Q: The target is the ChsH2 rubredoxin-like zinc ribbon domain-containing protein from Nocardioides.

Target sequence: MSDALTSHVVIPGAWHLDFRHAAGPAASRFLTTVRDRGVLTASPCPSCGRIRVPPRDFCEECFVPTSDDWPDVGPRAVVEAATIGYTSFPGYPEPPYALVYARPEGADTAIGNLLQGIDLSDYHVALERMHIGAAVTAVFGDERSGLVTDFHWALAD

Starting binder: MDPDLLRKLKEMFRQMFLFMGIRELENVAFDGKRYNLEYVPKEPGEEDPDADPDIPDYKLEIRELN

Backbone model:
């Protein structure tokens, strides 16, 4: 592992983005917490109380820094947005793949990731299973390296 | 579109762009409607008053589907 990563985690998606814009201290702390503890964390605003996942360094609505005391959120969550991807991109699974934004218990915002564990062969059936309001849970991989793919959403039947 | 819903949709897609490198999503179910979302490269010299300072080279396009 490179010594250049002592304070920040390199996010896998950085190959597609200018990482200086994507991986601030909050993102790095979030991903290392997923890596090391297998939990999602969120940042509260000390002024309005809004609890954001993924964590942010700054509350854009109140113009203050967020709290340093980050609660765990989830792992159960509720779907707020969903789609099925059919376009092949470098670093993505082979299409079709499911993408879900879900709001974890204890958070006021949603976080997006791949949803795994359902049949995507029938578009309309799959989207109905991932309907807004559906219950999901975060599933953390056995081997985690500080990447967003260290967890995925799964339906919580 | 309701400004609060627009802000929420922008934030959700911003996360996908920044964390996963996703530049385009089609038929996204959100708040009872469907949307196409895309970060489109800016043309040289193009001003964007709604520019995201963390994503200076792209502009966000959102199109509601029928």
């Amino acid at each position: 592992m490179s010594d250049a990563l002592t304070s920040h985690v390199v996010i896998p998606g950085a190959w597609h983005l200018d990482f200086r814009h994507a991986a601030g201290p909050a993102a790095s702390r979030f991903l290392t917490t997923v890596r090391d503890r297998g939990v999602l964390t969120a940042s509260p605003c000390p002024s309005c109380g809004r609890i954001r996942v993924p964590p942010r360094d700054f509350c854009e609505e109140c113009f203050v820094p967020t709290s340093d005391d980050w609660p765990d959120v989830g792992p159960r969550a509720v779907v707020e947005a969903a789609t099925i991807g059919y376009t092949s991109f470098p670093g993505y699974p082979e299409p079709p793949y499911a993408l879900v934004y879900a709001r974890p218990e204890g958070a006021d915002t949603a976080i997006g990731n791949l949803l795994q564990g359902i049949d995507l062969s029938d578009y309309h059936v799959a989207l109905e299973r991932m309907h807004i309001g559906a219950a999901v849970t975060a599933v953390f991989g056995d081997e985690r390296s500080g990447l967003v793919t260290d967890f995925h959403w799964a339906l919580a039947d | 579109m309701d400004p609060d819903l627009l802000r929420k949709l922008k934030e959700m897609f911003r996360q996908m762009f920044l964390f996963m490198g996703i530049r385009e999503l089609e038929n996204v179910a959100f708040d009872g409607k469907r949307y196409n979302l895309e970060y489109v490269p800016k043309e040289p010299g193009e001003e964007d008053p709604d520019a995201d300072p963390d994503i200076p080279d792209y502009k966000l396009e959102i199109r509601e589907l029928n």

A: All structures and outcomes here are computed, and none is confirmed by experiment.

Q: What does I22H, in a binder loop, do in the first round?

A: Predicted binding is unchanged. Isoleucine rests against the target's Y92 and L99, while the more polar histidine only grazes F89 and Y92. The pose shifts, and new contacts, including a salt bridge from binder D52 to target R56, may offset those lost. The starting design stays.

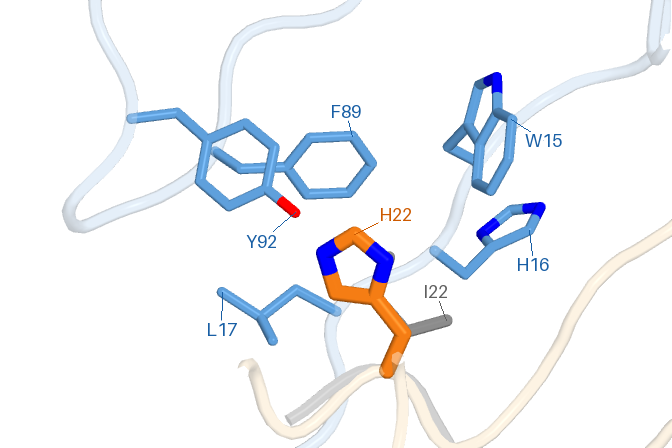
I22H near target F89 and Y92, with the old side chain gray and overlaid on the new pose, the new one orange and target residues blue. The close-ups each come from a single predicted structure, whose polar contacts are dashed; some don't hold up in repeat predictions, and the text doesn't count them.

Q: And F19T, in the binder's first helix?

A: Predicted affinity is lower. Phenylalanine sits against the target's A27, P54 and V148, and threonine is probably too small and polar to cover that hydrophobic patch. No reliable pose emerges.

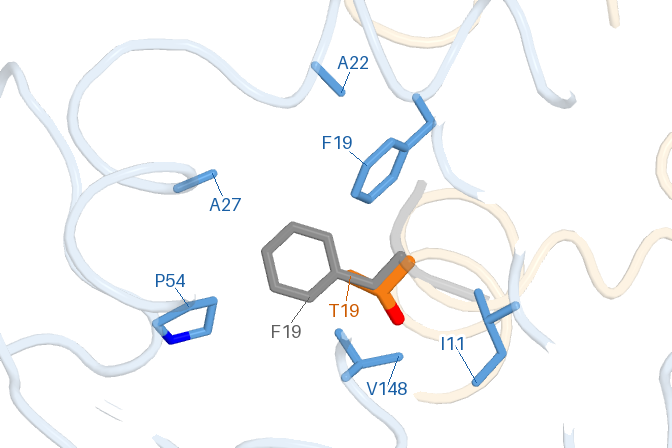
F19T with target A27, P54 and V148.

Q: What about R7H, earlier in that helix?

A: It performs about the same in silico. Neither side chain holds a steady contact with the target, so there is apparently little to lose.

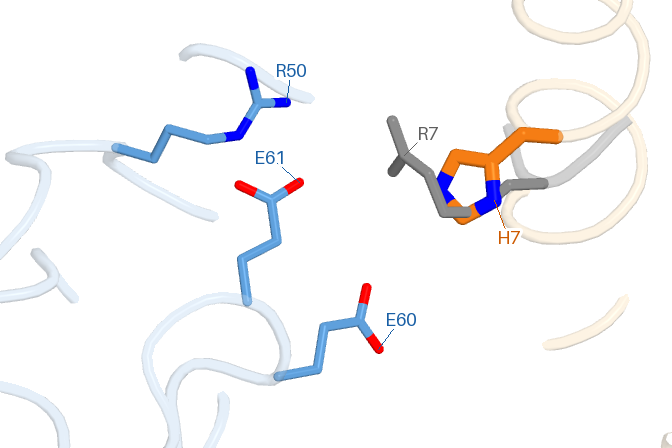
R7H with target R50, E60 and E61.

Q: How does V28K, in the binder's first strand, fare?

A: It is expected to reduce affinity. Valine, whose branched shape suits strands, leans on target T83. A long, charged lysine plausibly fits poorly there, though its placement is too uncertain to tell.

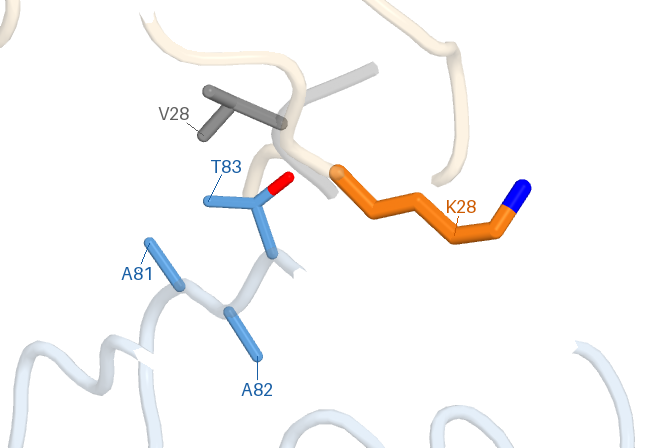
V28K overlaid on the earlier pose, with target A81, A82 and T83.

Q: Back in the helix, what comes of Q15M?

A: It underperforms in silico. Glutamine lies against target P54 and hydrogen-bonds to the backbone of A110. Methionine is similar in size but lacks the amide, which suggests that bond matters. The variant has no dependable pose to confirm this.

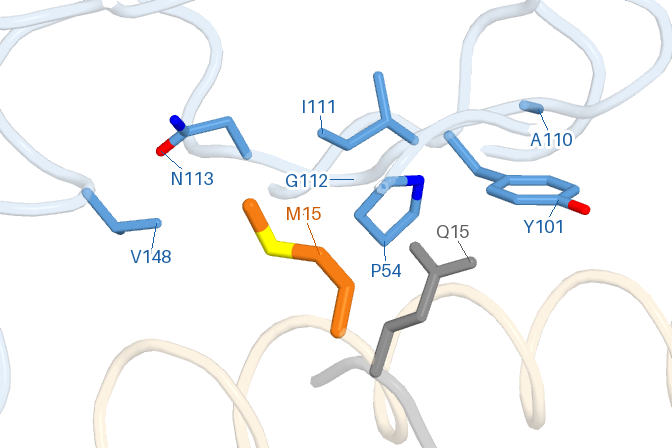
Q15M with target P54, A110 and G112.

Q: And F19K?

A: Predicted binding is reduced. Lysine would bring a charge to the nonpolar A27, P54 and V148 of the target, and the pose is again uncertain. Taken with threonine, this suggests the position needs hydrophobic bulk.

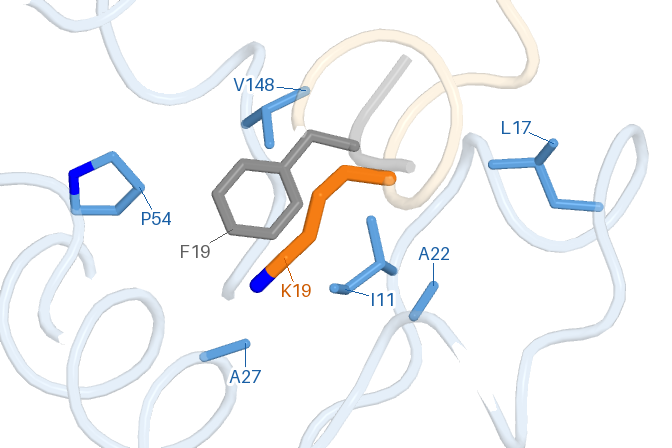
F19K overlaid on the earlier pose, with target A27, P54 and V148.

Q: What does F13W do in the same helix?

A: Predicted affinity holds level. The pose moves, but neither ring system steadily touches the target, so the extra aromatic surface seems to go unused.

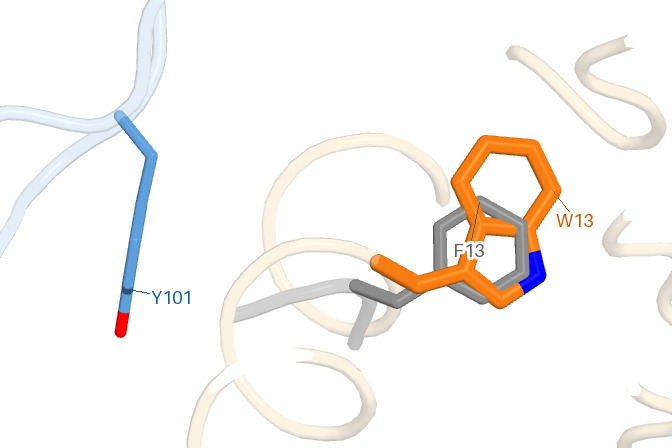
F13W with target Y101.

Q: How about A29Q, in the first strand?

A: It is comparable by the score. Alanine makes a backbone-to-backbone hydrogen bond with target A82. In a shifted pose, glutamine instead forms a hydrogen bond with T83 involving backbone and rests on Y123, apparently an even trade.

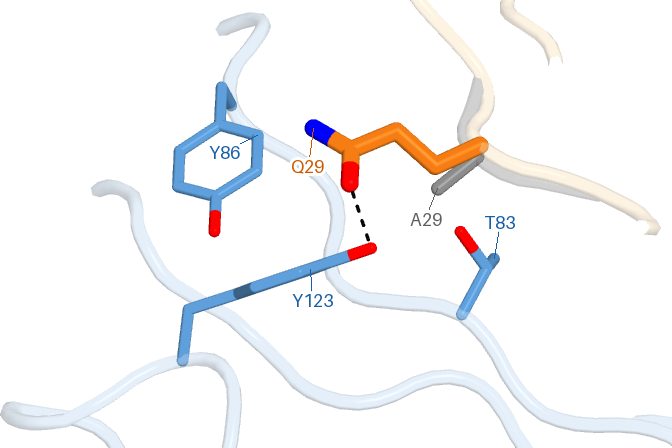
A29Q with target T83 and Y123, the old binder overlaid on the new pose.

Q: And E26D, in that same strand?

A: Predicted binding is essentially unchanged. Glutamate's backbone hydrogen bond to target T83 disappears, and the shorter aspartate finds no lasting partner. That bond looks dispensable.

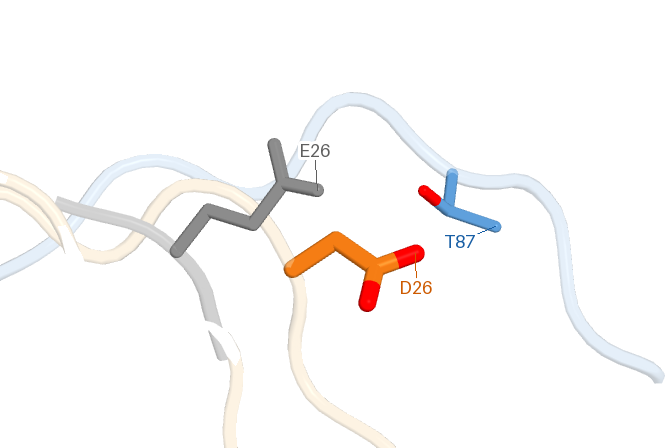
E26D with target T87.

Q: What happens with M12L, in the first helix?

A: It is not expected to alter affinity. Methionine contacts target Y101, whereas leucine contacts G112. Either medium-sized hydrophobic side chain seems to serve.

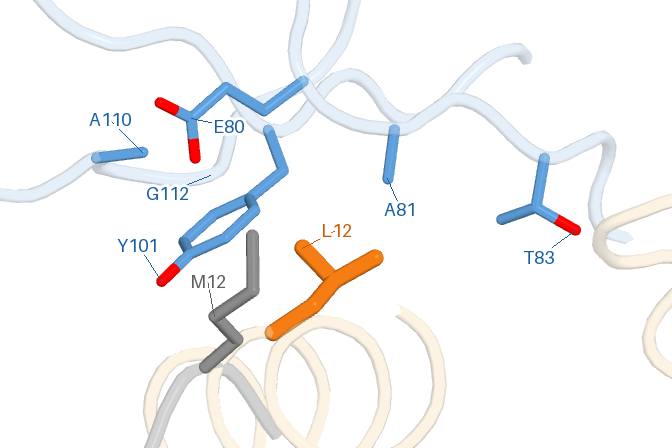
M12L with target Y101 and G112.

Q: D54K reverses a charge in a binder loop. What follows?

A: It ties in silico. Aspartate only brushes target H21, and lysine has no steady contact. Binder R14 no longer sits near the like-charged target R56, without evident benefit. The starting design remains the best design so far.

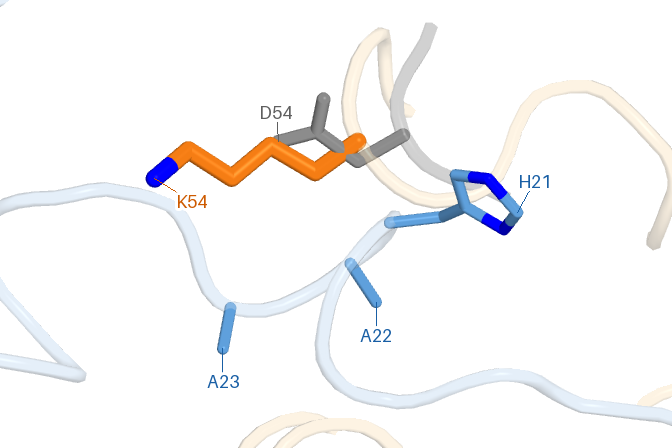
D54K with target H21, A22 and A23.

Q: What about M16F, in the first helix?

A: Predicted affinity is much higher. Phenylalanine keeps methionine's contacts with target L99 and G112 and adds N113. Its broad, rigid ring probably fills this site more completely. Binder M20 also reaches target N113, binder F30 meets target Y101, and the R14 and R56 charges move apart. M16F is carried forward as the best design so far.

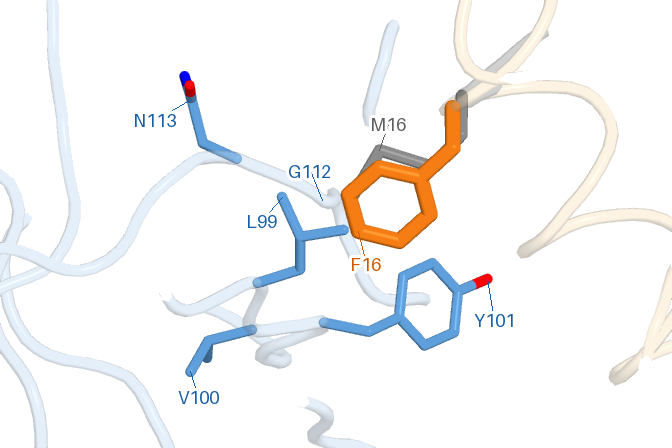
M16F with target L99, G112 and N113.

Q: On that background, what does K8L do in the same helix?

A: It is far inferior by the score. Leucine just skims target Y101, and binder F30 loses its contact with that residue. Lysine forms a salt bridge with target E80 in the starting design but has no steady contact in the M16F design, so the contacts do not explain so large a drop.

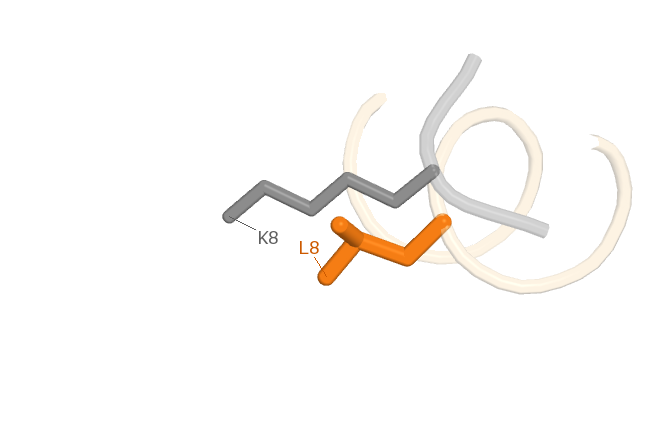
K8L, with no target residue close enough to be drawn.

Q: And F16Y?

A: Predicted binding is sharply reduced. Tyrosine keeps the contacts with target L99, G112 and N113 and even hydrogen-bonds to the backbone of V100 and N113. However, binder M20 loses N113 and binder F30 loses Y101. Accommodating the hydroxyl may cost more in packing and shed water than its bonds repay. F16 stays.

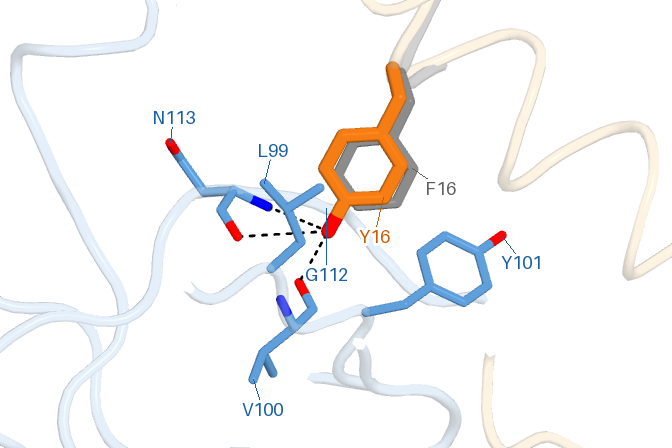
F16Y with target L99, V100, G112 and N113.

Q: What does A29G do to the first strand?

A: Predicted affinity is about the same. The backbone bond to target A82 gives way to faint contacts with E80, A81, A82 and I132. Binder Q15 leaves target P54, while binder F19 trades A27 for the target's I111 and F19. These changes seem to balance, and alanine is kept.

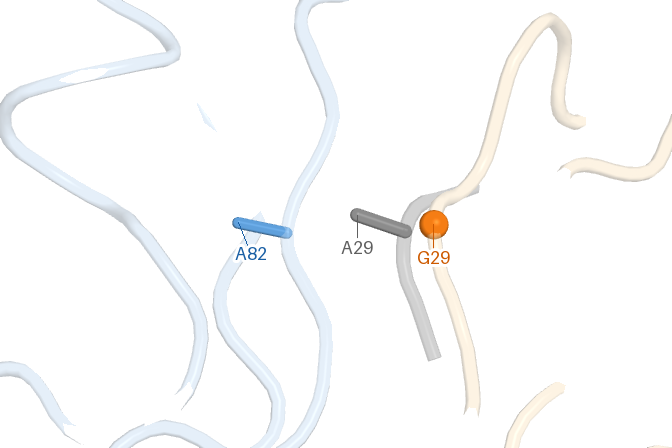
A29G with target A82.

Q: And G32Y, in the loop after that strand?

A: It underperforms badly in silico. Glycine lightly touches target I132. A bulky tyrosine may lack room, or the loop may need glycine's backbone freedom. With no trustworthy pose, both are guesses.

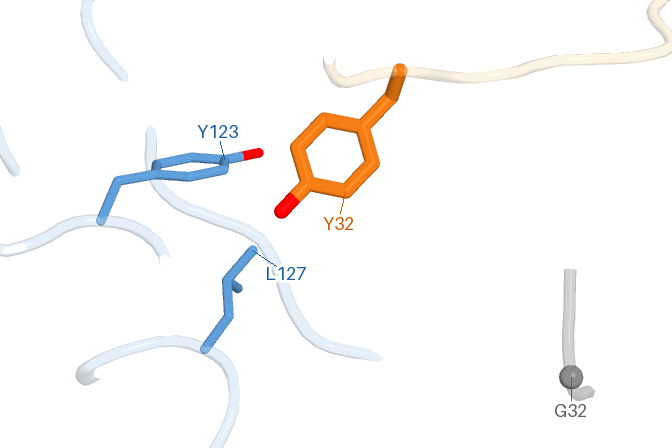
G32Y overlaid on the earlier pose, with target Y123 and L127.

Q: What comes of A29P?

A: It is expected to enhance affinity. Proline has no backbone NH, and the bond to target A82 goes, but its ring nestles against T83 and L127. Since glutamine and glycine also lose that bond without penalty, the gain plausibly comes from this nonpolar fit or a stiffer backbone. Binder K8 regains its salt bridge to target E80 and touches Y101, and binder M20 reaches L99, although the E26 bond to T83 and the F30 contact with Y101 are lost. The mutation is carried forward.

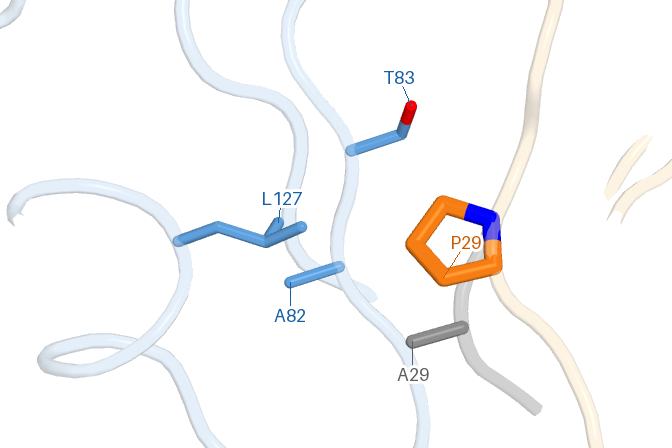
A29P with target A82, T83 and L127.

Q: Which design is best overall?

A: M16F+A29P, which is far superior to the start by the score and has a confidently predicted interface.

Its sequence is: MDPDLLRKLKEMFRQFFLFMGIRELENVPFDGKRYNLEYVPKEPGEEDPDADPDIPDYKLEIRELN

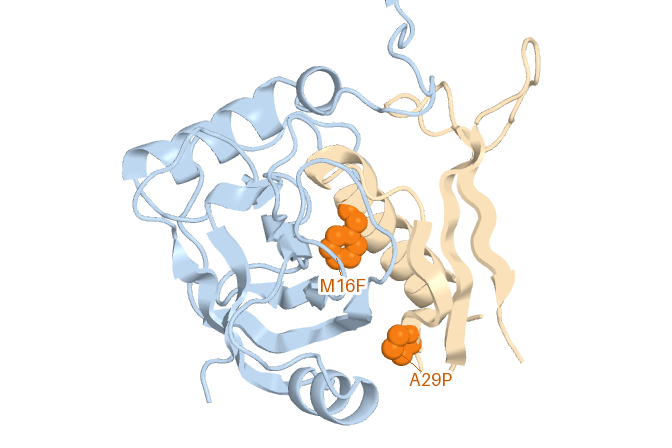
The final complex, with the target pale blue, the binder pale orange and the mutated side chains as orange spheres.

Q: What does this target want from a binder?

A: The predictions favor a helix that presents large hydrophobic side chains: binder F16 against target L99, G112 and N113, and binder F19 against A27, P54 and V148. Between them, they favor the amide of binder Q15, bonded to the target backbone at A110 and G112. Binder K8 and E11 add salt bridges to target E80 and R56, though of the two only K8 is probed by mutation.

Along the binder's strand, they favor compact nonpolar residues, V28 on target T83 and P29 on T83 and L127, followed by glycine at 32 in the loop. Binder positions 7, 12, 13, 22, 26 and 54 tolerate the one substitution tried at each.

They disfavor tyrosine at binder position 16 or 32, small polar or charged residues at 19, lysine at 28, and nonpolar replacements for K8 or Q15. At positions 16 and 29, close nonpolar fit appears to count for more than added hydrogen bonds.